# Side-chain replacements in a minibinder against FlgN

The target is the flagellar protein FlgN, and the binder is a 70-residue minibinder. All structures and outcomes here are computed predictions rather than measurements, and real binding may differ.

Target sequence: MSVKIIIEELHRLYGLHEQLLKLSKDKTEMLKSNEIDALSEVLNLEQKYIQAISQLEEKRIEATVQFLQSDQSPTITACIEKAEGKDQKELISLYEKLNGIMVELKDVNELNKQLIQQSLQFISLTFDLVNPNKENMNYGQNGLESSKPKQQRALFDSKA

Starting binder sequence: MTKEEQIEALKREGRALAAKWESFDQQAFESPVANGGYLTPRYIKLVLLFDQTYVKFVRIHDRVLEIANS

Folding the sequences together gives this model.
Amino acid sequence: MSVKIIIEELHRLYGLHEQLLKLSKDKTEMLKSNEIDALSEVLNLEQKYIQAISQLEEKRIEATVQFLQSDQSPTITACIEKAEGKDQKELISLYEKLNGIMVELKDVNELNKQLIQQSLQFISLTFDLVNPNKENMNYGQNGLESSKPKQQRALFDSKA
Amino acid sequence: MTKEEQIEALKREGRALAAKWESFDQQAFESPVANGGYLTPRYIKLVLLFDQTYVKFVRIHDRVLEIANS
């Protein structure tokens, strides 16, 4: 009875993870192109998907506990072991799809983390080299460098 | 707080979030029964928080450069 609810919730979870994967790949391109405002907009949309996933996961765990008649390890694999026939086959298929998309999402998220960490190190190091005195920041005494293409990079182009 | 103190605070927060992320990744993929073997809402929220911290860092750093060039 409750296994069909679990199957429906897993289908919805998979669809939401597909959207997260797409957004995470979009982040990679925005990080490479330094599109910080576009990145911020993607994060706002991502927050909505995370909320939806959180709500569905809570419902899936509750349905799983009811289906298994146990709150001990309320896992999809335990549902697979208890389910039969067509429902069992569909749970196996969803389990494999969710595992696959989780691996893809993890890989993209790790790449994005590395890009961010490299950017943080680069910005921090370059800032310290070209701005050794906090008082000089207030005066803009190197204003002759203001013609650089991007404001953040004006100090870089002045040979830090 | 000065902009430099805000920048250092954000770097510290980013490192803390990255450490939580690494610990959660190990648990999520080494204990599939406990976590369901999938991305949990907590993992995806850590990713979001880390990325949001980066956006804040970049924006504050850009403002510091604007003030320095004014």

The binder meets FlgN with two helices and the loop between them. Helix 2 supplies most of the interface, running from P41, beside target S54 and E57, to V64, beside target F127. Its contacts are largely nonpolar, with salt bridges from D51 to target K27 and from R59 to target D37. Helix 1 contributes W21 and F29, and the loop adds Y38 and L39.

Each design is built from and compared with the working design, the best so far, beginning with this starting sequence. Residues belong to the binder unless marked as the target's.

## 1. Y54M

In the Y54M variant, predicted recognition of FlgN is poorer. On helix 2, Y54 lies among target L31, I36, L39, I116 and L120 and hydrogen-bonds to target S119. Methionine keeps only target L31, I116 and L120. The site probably suits a broad ring with a polar tip, and methionine offers neither. Y54 stays.

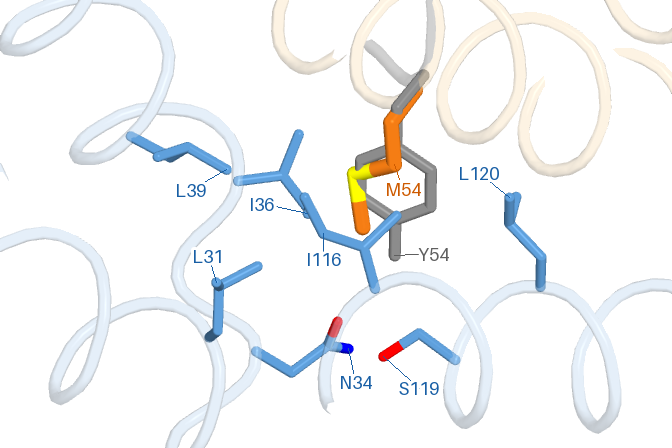
Y54M near target L31, I36, L39, I116, S119 and L120, with the old side chain gray, the new one orange and target residues blue. In every panel, a dashed line is a polar contact in that particular model; only those that persist from model to model count as bonds in the text.

## 2. K11Y+F57L+I67Y

Versus the working design, K11Y+F57L+I67Y is predicted to bind about equally well. On helix 1, K11 grazes target S124, and tyrosine merely brushes a patch that includes target F127. On helix 2, leucine at 57 keeps target L120 but loses target I123, while neither residue at 67 makes lasting contact. None of the replacements is kept.

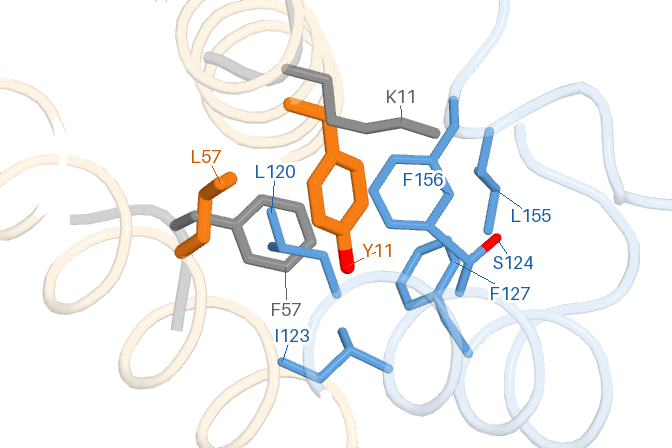
K11Y and F57L with target L120, I123, S124, F127, L155 and F156.

## 3. I44H

Relative to the working design, I44H is expected to favor complex formation. Near the start of helix 2, I44 rests against target L20, I50 and I53. Histidine retains these, reaches target M102 and hydrogen-bonds to target H17. The binder also shifts, bringing W21 against target I116 and Q117 and F29 against target E110, while V47 leaves target N109. The gain could reflect side-chain shape, the hydrogen bond or the new seating. I44H enters the working design.

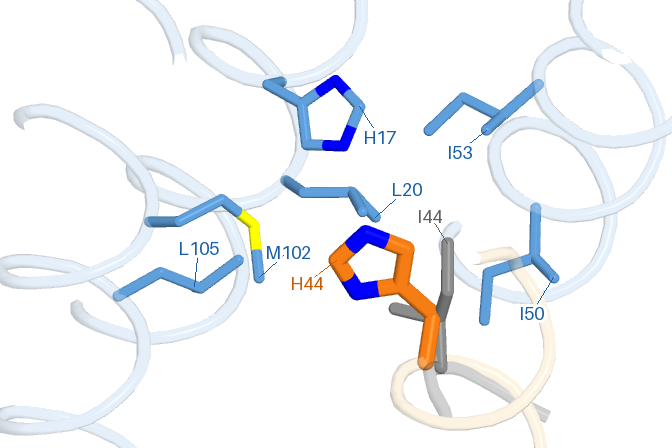
I44H among target H17, L20, I50, I53 and M102.

## 4. I7Y+D51W+L65I

Swapped into the working design, I7Y+D51W+L65I impairs predicted binding. In the middle of helix 2, tryptophan gives up the salt bridge from D51 to target K27 and spreads onto target L31, L39, N112 and I116. Y7 on helix 1 meets target F127, and I65 on helix 2 meets target V130. The binder moves, losing contacts at W21, Q52 and V64. Trading a charge pair for bulk is a plausible cause, though D51W is not tested alone. The set is dropped.

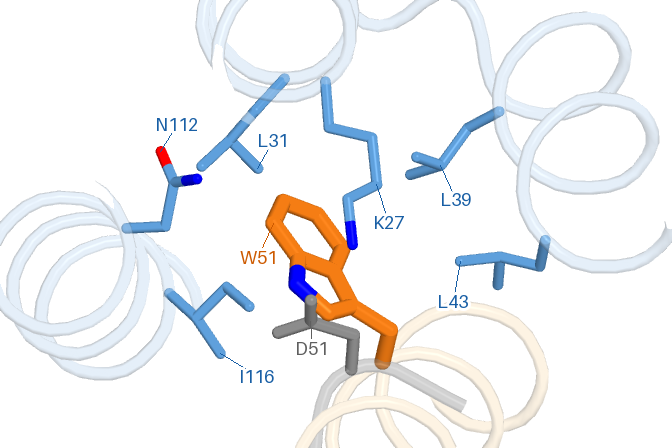
D51W with target K27, L31, L39, L43, N112 and I116.

## 5. R15F+F29W+Q52L

With R15F+F29W+Q52L in the binder, predicted binding holds steady. On helix 1, position 15 has no consistent partner before or after, and tryptophan at 29 keeps target E110 and K113 but loses target N109. On helix 2, leucine at 52 leans on target L43 just as glutamine does. These side chains find no new surface, and the working design is unchanged.

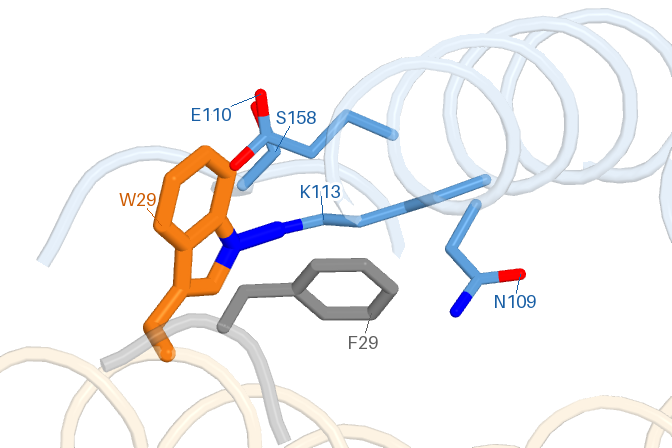
F29W beside target N109, E110 and K113.

## 6. H61S

Once H61S is introduced, the modelled interaction remains about as strong. H61, late in helix 2, touches target I123 and F127 and hydrogen-bonds to target T126. The smaller serine keeps only target F127. Nearby, L65 picks up target T126 and V64 loses target F127. The hydrogen bond appears dispensable, but serine brings no advantage, so H61 remains.

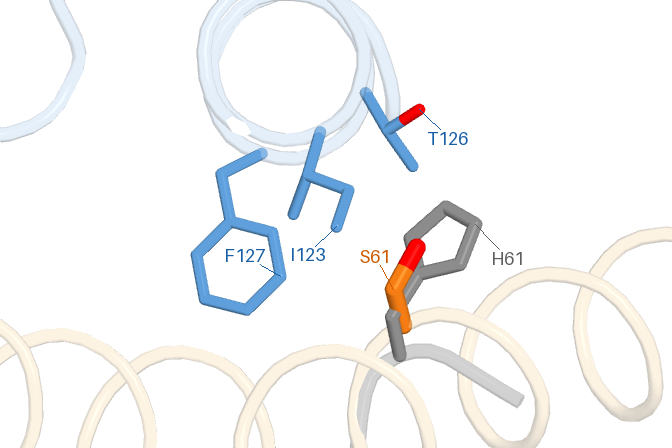
H61S with target I123, T126 and F127.

## 7. F57I

The F57I variant shows better predicted recognition of FlgN. Isoleucine stays against target L120 and exchanges target I123 for target F156. Helix 1 also gains contacts, I7 with target V130 and R15 with target F156. Leucine at 57 brings no gain in design 2, so isoleucine's branching near the backbone may matter more than simply being smaller, although the accompanying replacements blur that comparison. F57I is carried forward.

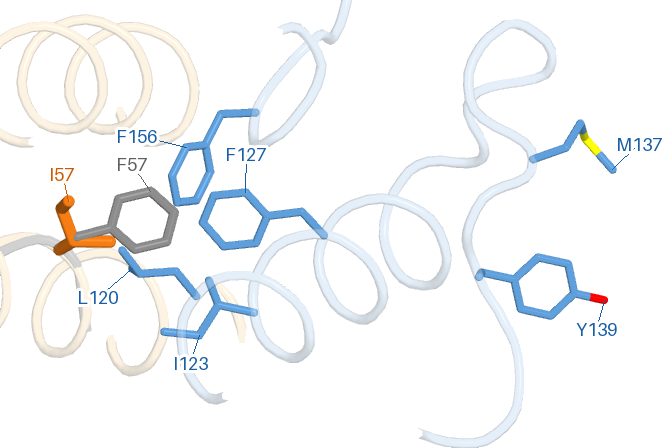
F57I near target L120, I123, F127 and F156.

## 8. R59V

Compared with the working design, R59V is expected to bind about as well. Valine removes the salt bridge between helix 2 and target D37 and finds no lasting partner of its own. Charge pairs often contribute little when water competes for them, which may apply here. R59 is retained.

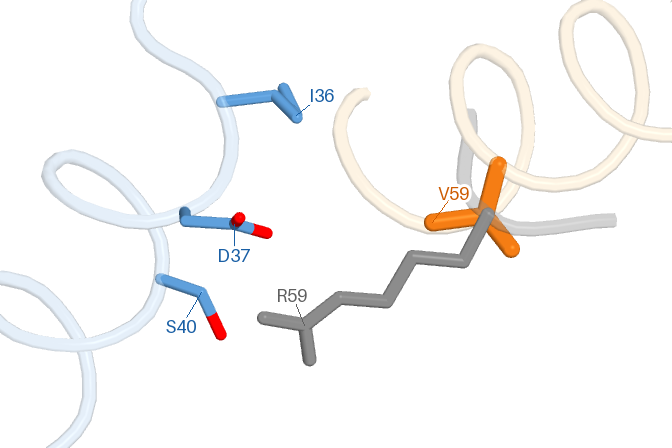
R59V with target I36, D37 and S40.

## 9. P41A

Relative to the working design, P41A is predicted to strongly disfavor complex formation. P41 sits at the start of helix 2 against target S54 and E57. Alanine still touches target S54, and both its backbone and T40 hydrogen-bond to target E57. However, the binder shifts, and F29 loses target N109, E110 and K113. Proline restricts the backbone, so it may hold the loop and helix in an arrangement worth more than the new hydrogen bonds. P41 stays.

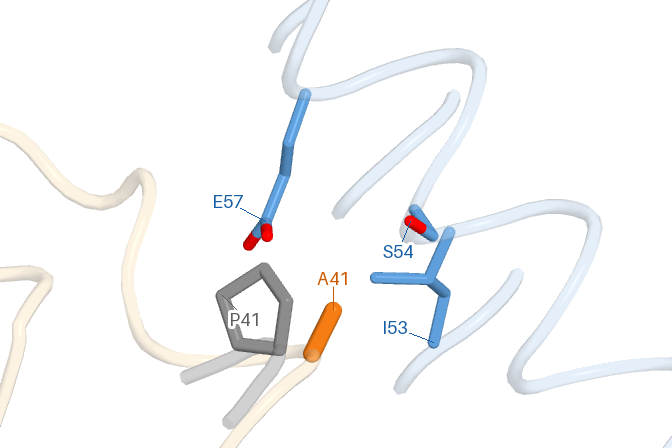
P41A beside target I53, S54 and E57.

## 10. R15L

Placed in the working design, R15L makes little difference to predicted binding. This helix 1 position moves from target F156 to neighboring target L155, and E4 gains target P132. One contact near the end of the target chain seems to substitute for another. R15L is not kept.

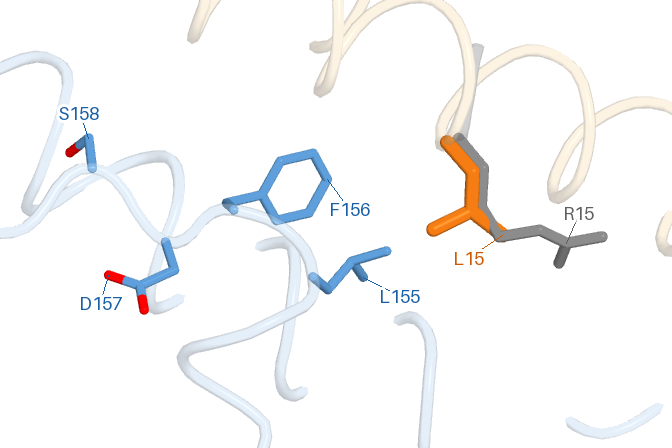
R15L near target L155, F156, D157 and S158.

## 11. E8K+K11I+F29E

For E8K+K11I+F29E, computed binding is steady. All lie on helix 1. Lysine at 8 trades a hydrogen bond to target N131 for contact with target P132. Isoleucine at 11 stays against target F127 and N131 but cannot make lysine's hydrogen bond to the target backbone. Glutamate at 29 replaces aromatic packing with a salt bridge to target K113. Gains and losses may cancel, and the set is left behind.

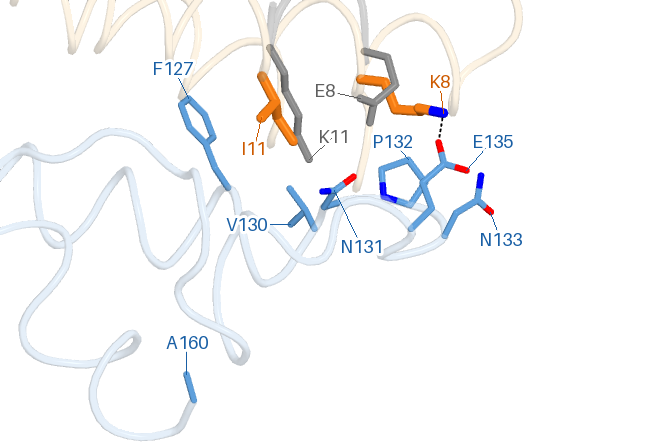
E8K and K11I with target F127, V130, N131 and P132.

## 12. E30M

With E30M introduced, the predicted strength of the interaction is essentially unaltered. Glutamate and methionine both only skim target K113 from helix 1, so the position is probably too peripheral for its charge to matter much. E30 remains.

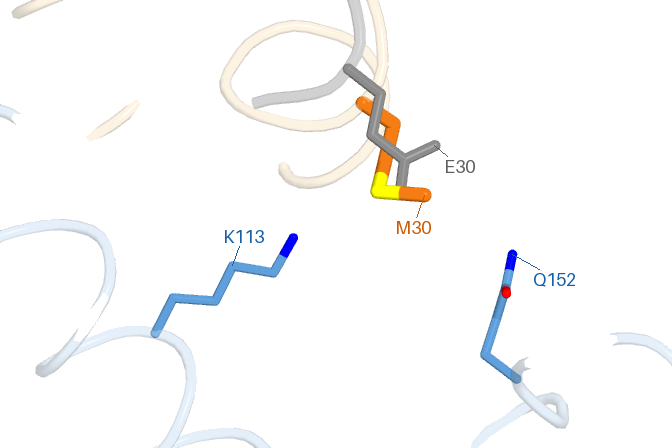
E30M with target K113 and Q152.

## 13. A18I+F29E+Q52E

In the A18I+F29E+Q52E variant, predicted recognition is intact but no better. On helix 1, A18 touches target F156, whereas the larger isoleucine meets target S124 and F127. Glutamate at 52 keeps target L43. This time E29 has no stable partner, which suggests that F29's own packing is dispensable and unlikely to explain design 9 by itself. The working design stands.

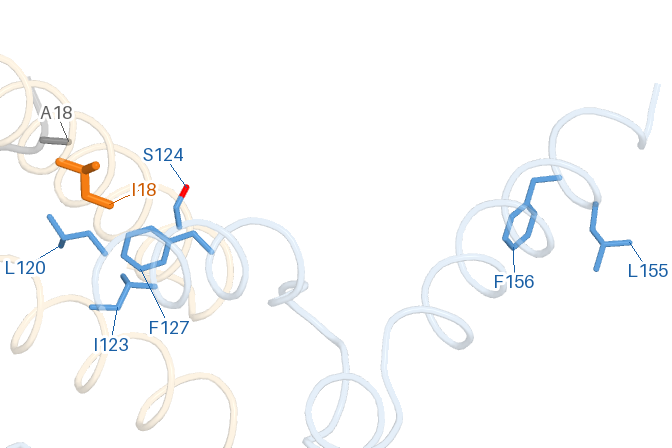
A18I near target L120, S124, F127 and F156.

## 14. G37H

Versus the working design, G37H is modelled to bind about equally well. The loop glycine has no regular contact, and histidine only brushes target Y95 and N99. The loop apparently has room for a side chain here but gains little from it. G37 stays.

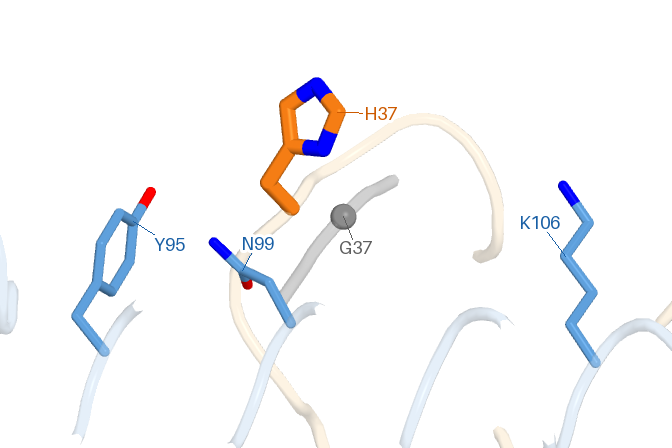
G37H with target Y95, N99 and K106.

## 15. A18I+P32L+F50M

Relative to the working design, A18I+P32L+F50M is predicted to favor complex formation. At the end of helix 1, P32 has no steady partner, while leucine reaches target K106, whose long side chain offers nonpolar surface. Methionine at 50, on helix 2, keeps target K113 but releases target I116. Isoleucine at 18 leaves target F156 and only grazes target L120 and F127. Meanwhile, R15 settles on target F127 and forms a salt bridge with target D128.

Those R15 contacts also arise in designs 11 and 13 without a gain, and design 13 includes A18I. This hints at a role for P32L or F50M, but neither is isolated. All three replacements join the working design.

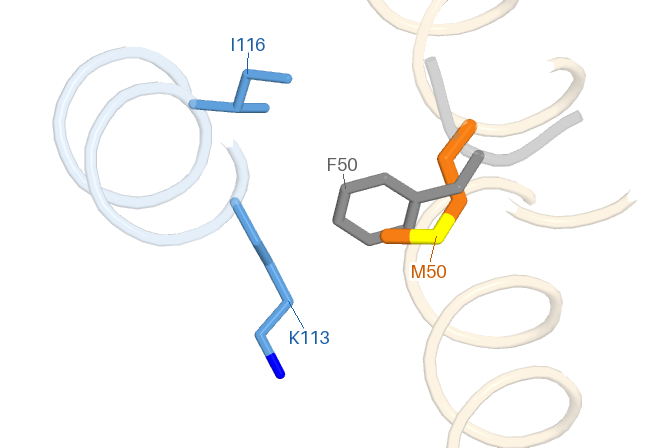
F50M beside target K113 and I116.

## 16. G14A+G36A+H44L

Swapped into the working design, G14A+G36A+H44L leaves predicted binding about the same. Alanine at 14 brings helix 1 into firmer contact with target F127, while loop position 36 remains without a partner. Leucine at 44 keeps target L20, I50 and I53 but loses the hydrogen bond to target H17. Either that bond matters little or the other replacements compensate. None is adopted.

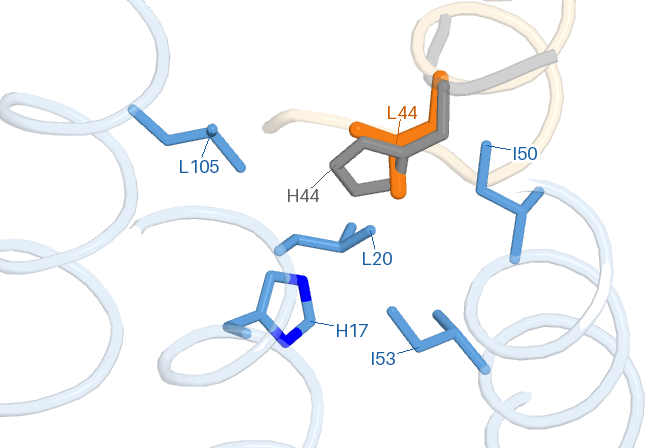
H44L among target H17, L20, I50, I53 and L105.

## 17. H44L+K45Q+V64I

With H44L+K45Q+V64I, expected binding again holds steady. Leucine loses the same hydrogen bond and preserves the same packing. Further along helix 2, glutamine at 45 rests on target I50, which lysine only skims, and isoleucine at 64 adds target F127 to valine's contact with target V130. Since leucine is tolerated with different companions, the bond to target H17 is probably not the whole reason for the gain in design 3. The working design is unchanged.

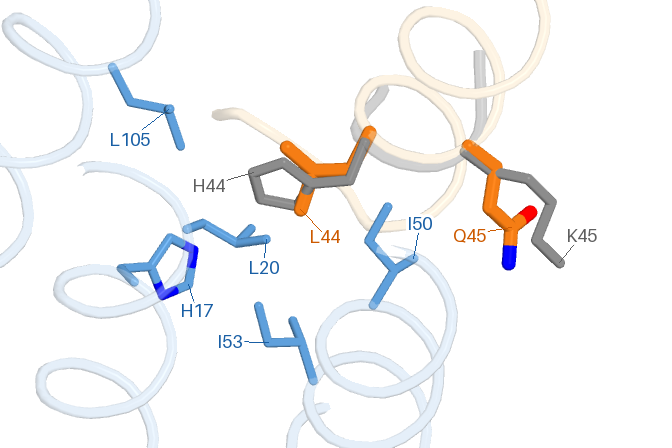
H44L and K45Q with target H17, L20, I50 and I53.

## The final design and what FlgN favors

The best of the series is design 15, which carries A18I+P32L+I44H+F50M+F57I. It is predicted to bind far better than the start, and its interface is modelled with confidence.

Final binder sequence: MTKEEQIEALKREGRALIAKWESFDQQAFESLVANGGYLTPRYHKLVLLMDQTYVKIVRIHDRVLEIANS

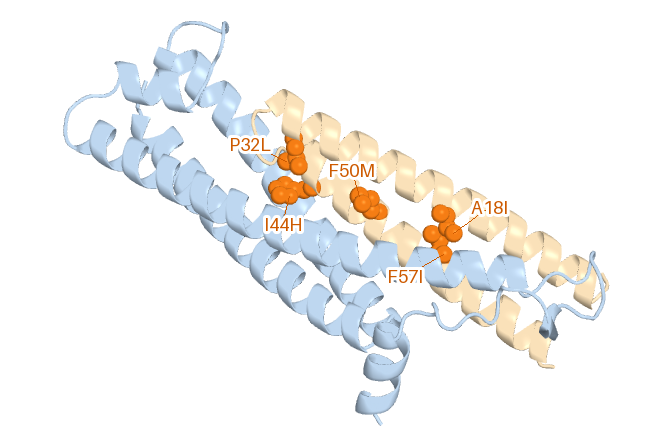
The whole final complex, with FlgN pale blue, the binder pale orange and the side chains that differ from the start as orange spheres.

The predictions favor a largely nonpolar helix 2 face with a few well-placed polar groups. They prefer proline at 41 and, at 54, a tyrosine that fills its hydrophobic site and reaches target S119. Aspartate at 51, opposite target K27, is worth keeping on less direct evidence. At 44, histidine outperforms isoleucine against target L20, I50 and I53, and leucine appears acceptable. At 57, isoleucine is preferred to phenylalanine beside target L120.

Helix 1 supports this face, with W21 across target K113, I116, Q117 and L120. I18, L32 and M50 are favored as a group, while positions 15, 29, 30, 37, 52, 59 and 61 tolerate the replacements tried. The predictions argue most strongly against alanine at 41, and also against methionine at 54 and probably tryptophan at 51. They give no reason to add bulk or hydrogen bonds for their own sake, since designs with such new contacts can still fare worse.